How does an antibody hold a surface where arginines and acidic side chains sit side by side? A charge that complements one residue can repel its neighbor, and any polar group that gets buried needs a partner to replace water. That is the problem at this helix-and-loop site on a cysteine methyltransferase from a Rhodospirillaceae bacterium.

Target: MAASEATAEKTPSRALEARIHQVTRQIPVGQVATYGQIALVAGSNTARRVGRAMAMLPMGSDVPWHRVINSQGKIAIRRDGGPNPEQTRRLRDEGVRLDRQGRVDLQAVAWPGPSLQWLEANGYDIEDLILRSQRKGRKGAWVNWKL

Starting Fv: VH: QVQLVQSGAEVKKPGSSVKVSCKASGYTFTSSNIHWVRQAPGQGLEWIGYINPSNGYTEYNQKFKDKATITADESTNTAYMELSSLRSEDTAVYYCARMEYALAYWGQGTLVTVSS VL: DIQMTQSPSTLSASVGDRVTITCSASSSSGYIHWYQQKPGKAPKLLIYTDSNLKSGVPARFSGSGSGTEFTLTISSLQPDDFATYYCHQDGFRSDTFGQGTKVEVK

All structures and binding effects here are computed, with nothing measured. Numbering is sequential along each chain, and antibody residues are labeled heavy or light.

## Light S94P

Light S94, in CDR-L3, hydrogen-bonds through its backbone to target R97. With proline there, the mutant ranks far worse and has no reliable binding pose. Proline restricts backbone geometry, so it may distort the loop facing R97.

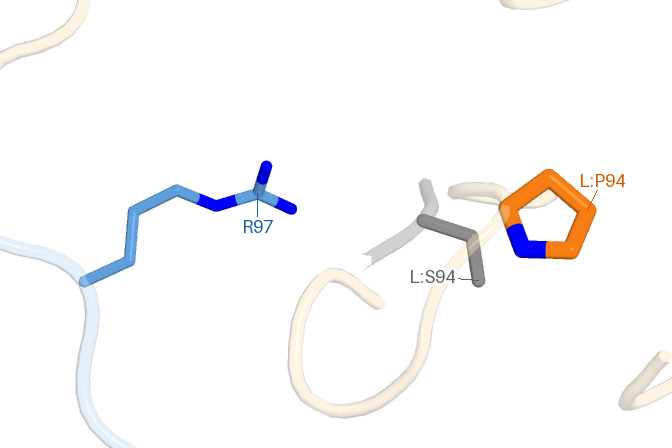
Light S94P beside target R97, overlaid on the parent's pose, with the old side chain gray, the new one orange and the target blue. Each close-up shows one of several predicted models, with close polar atoms joined by dashes; the text goes by what most predictions agree on, which may be fewer bonds.

## Heavy Y101N

Heavy Y101, in CDR-H3, packs against target R92 and D93, and its backbone hydrogen-bonds to R92. Predicted affinity is essentially unchanged, so tyrosine stays. Asparagine preserves the R92 contacts and hydrogen-bonds to D93, which may offset the lost ring.

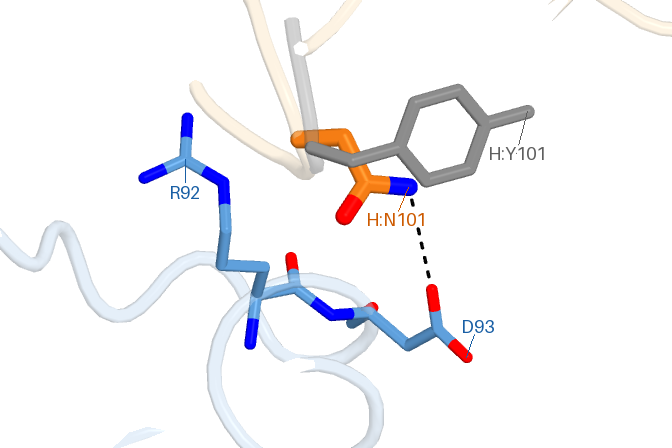
Heavy Y101N with target R92 and D93.

## Light Y31N

In CDR-L1, light Y31 lies against target R92, D99 and R100. Predicted affinity falls sharply on changing it to asparagine. No dependable pose emerges, and a small amide probably cannot cover the surface that the ring does.

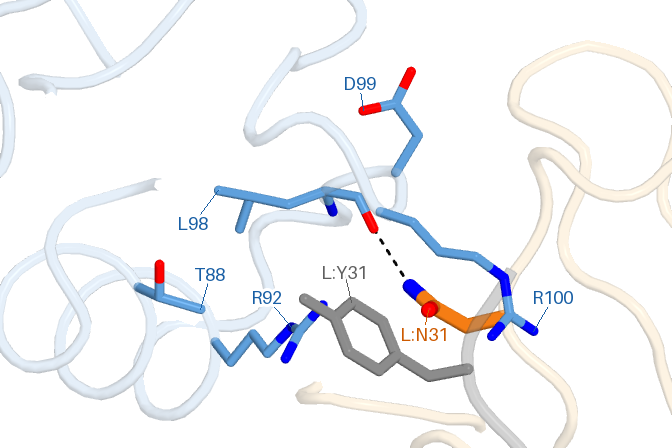
Light Y31N near target R92, D99 and R100.

## Heavy E100Q

Heavy E100, in CDR-H3, only grazes target R92, D93 and G95. The predicted effect is positive, and this mutant becomes the parent sequence.

Glutamine packs against target D93 and hydrogen-bonds to its backbone. The likely benefit is that a hydrogen-bond donor replaces a negative charge near an aspartate. Elsewhere, heavy N55 gains a bond to the backbone of target A108, while light T49 and S94 lose theirs to target R92 and R97.

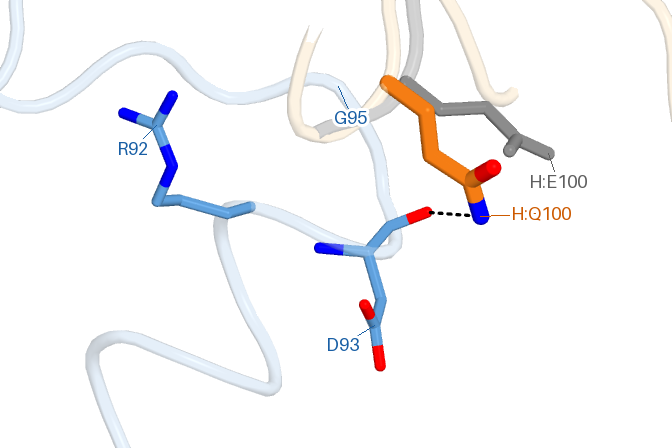
Heavy E100Q with target R92, D93 and G95.

## Heavy Y101F, light G91V/D95A

Heavy Y101 makes a backbone hydrogen bond to target R92. In CDR-L3, light G91 makes one to target R97, and light D95 forms a salt bridge with that same arginine. Together, the substitutions rank far worse, and the complex cannot be modeled with confidence. Removing the acid and crowding the glycine position could both disturb R97 recognition, but this mutant cannot separate the causes.

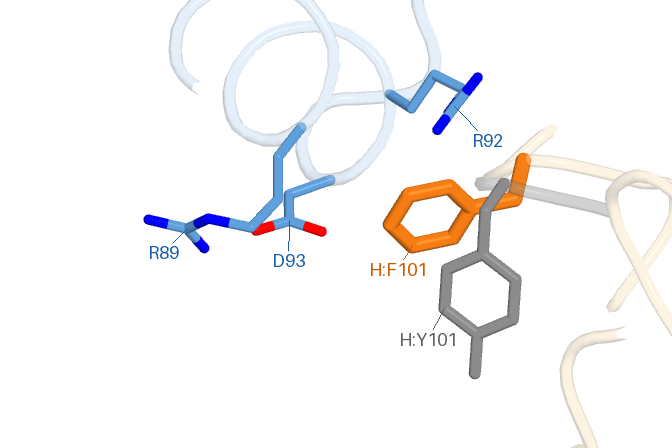
The heavy Y101F substitution near target R89, R92 and D93.

## Light Y31Q

In the parent sequence, light Y31 rests on target R92 and R100. Predicted affinity decreases steeply. Glutamine touches R92 but misses R100, and R92 loses its hydrogen bond with heavy Y101 and its salt bridge with light D90. Both amides fare badly here, suggesting that the broad ring helps seat these arginines.

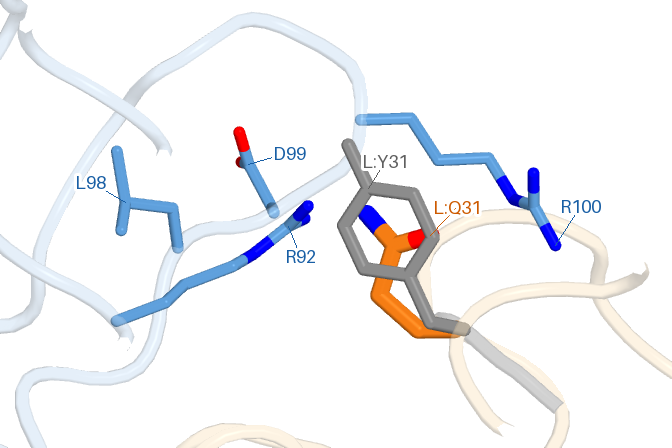
Light Y31Q among target R92, L98, D99 and R100.

## Heavy N33Q/M99L/Y101F

Heavy N33 (CDR-H1) and M99 (CDR-H3) just brush target G95 and R97, while heavy Y101 has its backbone bond to target R92. Predicted affinity rises, and all three substitutions enter the parent sequence.

Heavy L99 packs on target R97, heavy F101 packs on R92 and D93, and heavy Q33 remains marginal. Better nonpolar packing may outweigh the loss of the heavy Q100 hydrogen bond and light D90 salt bridge, although no single substitution can be credited. Since Y101F is tolerated here, the light-chain changes probably caused the earlier triple mutant's trouble.

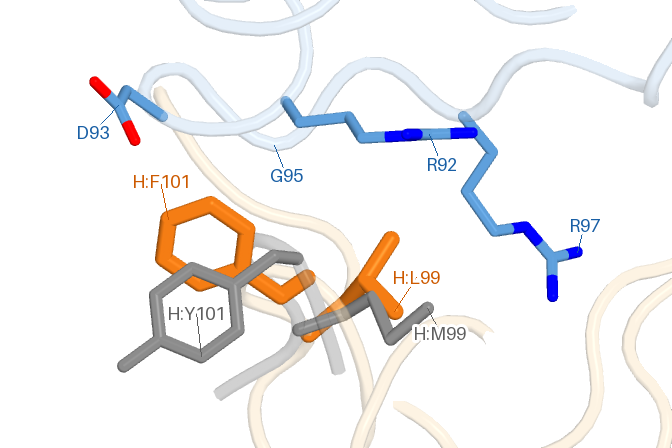
Heavy M99L/Y101F with target R92, D93, G95 and R97.

## Light F92L

Light F92, in CDR-L3, contacts target D99, R103, V104 and D105. The leucine mutant ranks better and is the new parent sequence.

Leucine trades the contact with target D105 for one with L98, and its backbone hydrogen-bonds to R97. A smaller, branched hydrophobe may let the loop settle more snugly. Heavy Q100 also bonds to target D93 again, now at both backbone and side chain.

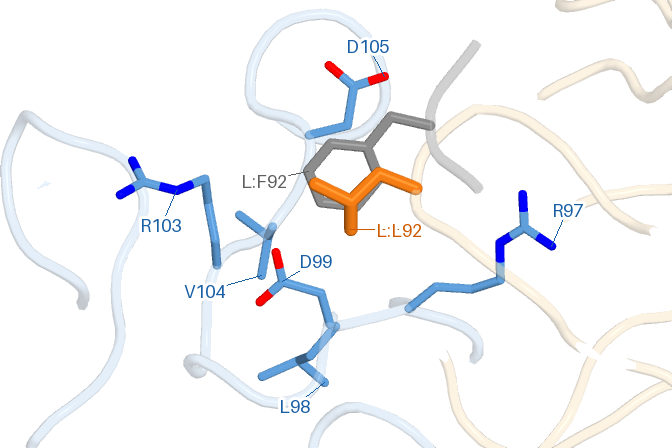
Light F92L along target R97, L98, D99, R103, V104 and D105.

## Heavy S54A

Heavy S54, in CDR-H2, now makes only glancing contact with target Q31. The predicted effect is neutral, and serine is retained. Alanine is just as peripheral, so the hydroxyl seems to contribute little.

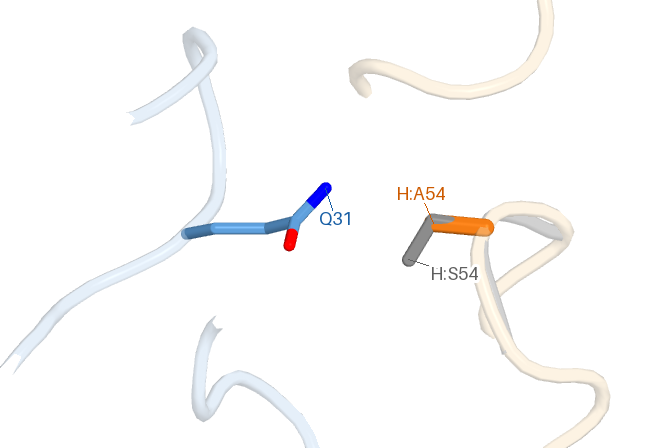
Heavy S54A beside target Q31.

## Light I32L

Light I32, in CDR-L1, scarcely reaches target R100. This mutant ranks about level with the parent sequence and is not kept. Leucine gets no better hold on R100, which probably explains the indifference.

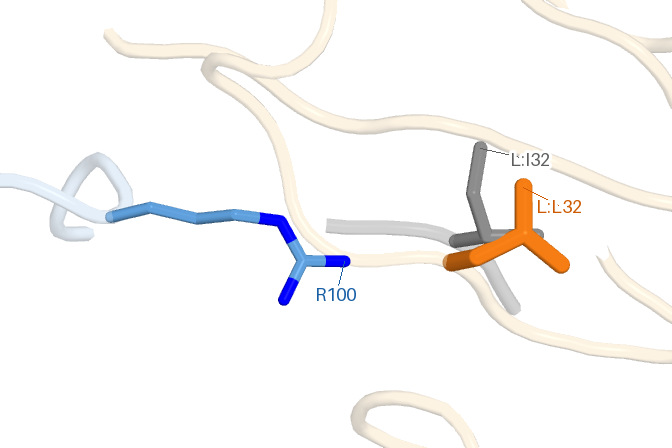
Light I32L beside target R100.

## Heavy Q33K, light D90E/D95N

Heavy Q33 skims target G95 and R97. Light D90 forms a salt bridge with target R92 and packs on R97, while light D95 pairs with R97. The predicted effect is strongly negative, with no trustworthy pose. Adding a positive charge near R97, neutralizing its partner and lengthening the other acid are all plausible culprits.

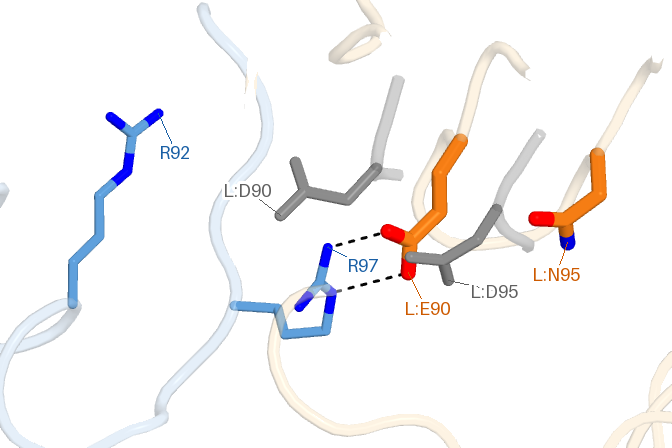
Light D90E/D95N with target R92 and R97.

## Light G30N

The backbone of light G30, in CDR-L1, hydrogen-bonds to target R100. Predicted affinity holds steady, and glycine remains. Asparagine makes the same bond, as one might expect for a main-chain contact.

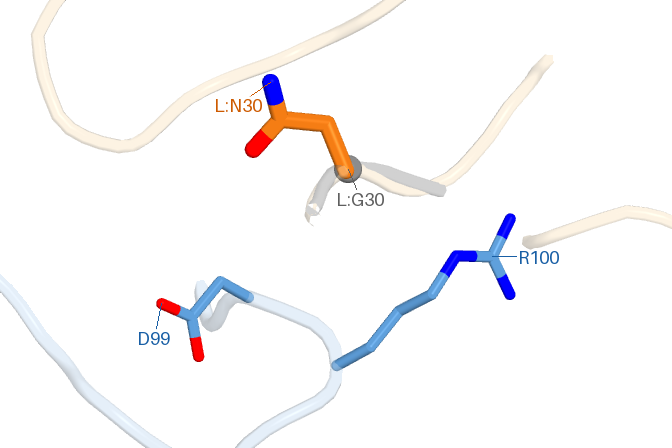
Light G30N near target D99 and R100.

## Heavy F101D

Heavy F101 covers target R89, R92 and D93, with backbone hydrogen bonds to R92. With aspartate, predicted affinity drops a long way. The backbone bonds survive, but the R89 packing goes, the carboxylate sits close to target D93, and heavy Q100 loses its bond to that side chain. Similarly sized asparagine was tolerated in an earlier background, so charge repulsion is the likelier cause than size.

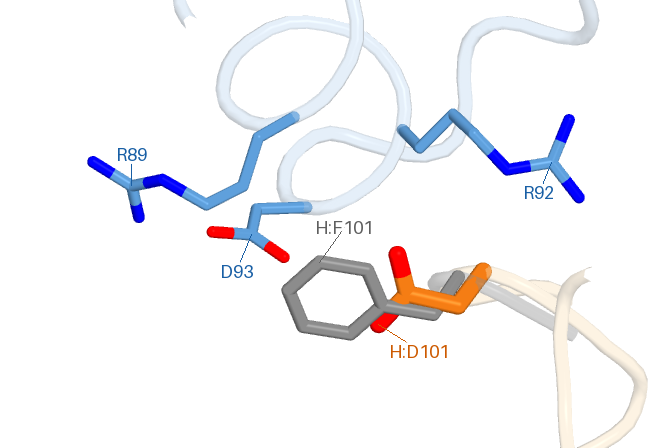
Heavy F101D with target R89, R92 and D93.

## Light D95E

Light D95 is the salt-bridge partner of target R97. The glutamate mutant ranks worse and is set aside. The bridge persists, so the contacts do not explain the decline, though the longer side chain may fit less comfortably.

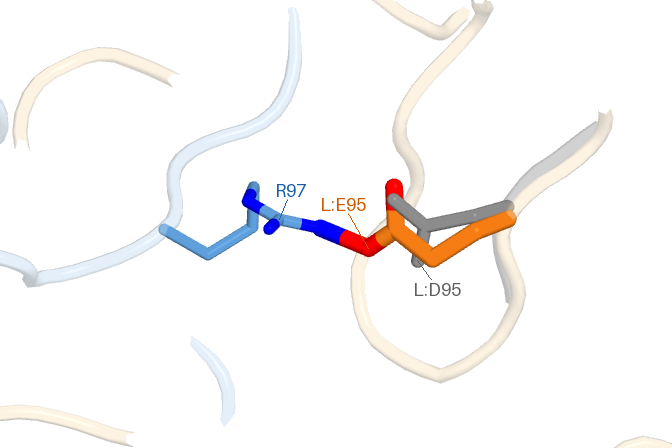
Light D95E with target R97.

## What the target wants

The best design carries heavy N33Q/M99L/E100Q/Y101F and light F92L. It ranks far better than the start and has a confidently predicted interface.

Final Fv: VH: QVQLVQSGAEVKKPGSSVKVSCKASGYTFTSSQIHWVRQAPGQGLEWIGYINPSNGYTEYNQKFKDKATITADESTNTAYMELSSLRSEDTAVYYCARLQFALAYWGQGTLVTVSS VL: DIQMTQSPSTLSASVGDRVTITCSASSSSGYIHWYQQKPGKAPKLLIYTDSNLKSGVPARFSGSGSGTEFTLTISSLQPDDFATYYCHQDGLRSDTFGQGTKVEVK

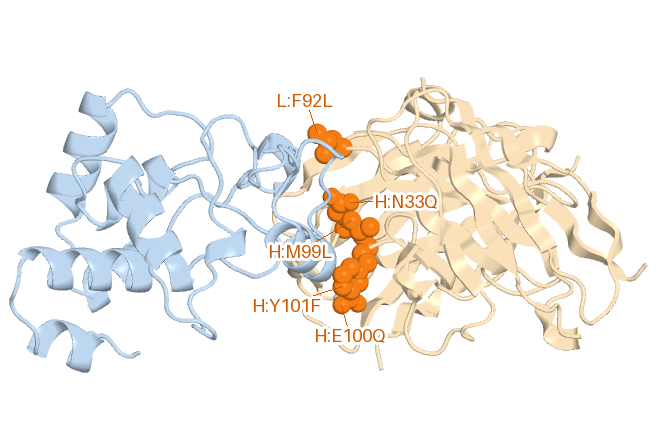
The final complex, with the target pale blue, the antibody pale orange and side chains that differ from the start as orange spheres.

The modeled interface centers on target R92, R97 and R100, paired with light D90, D95 and D50 respectively. The predictions favor keeping those acids, with aspartate over glutamate at light 95, and keeping the ring of light Y31 against target R100.

Near target D93, they favor neutral side chains: glutamine at heavy 100 and an uncharged residue, here phenylalanine, at heavy 101. Leucine suits light 92, against target L98 and V104. Leucine also fits at heavy 99, over target R97, though it was never tested alone. Heavy 54 and light 30 and 32 tolerate the modest changes tried.

The predictions argue against acids beside target D93, amides at light 31, proline at light 94, and combined changes that remove the acidic partner of target R97.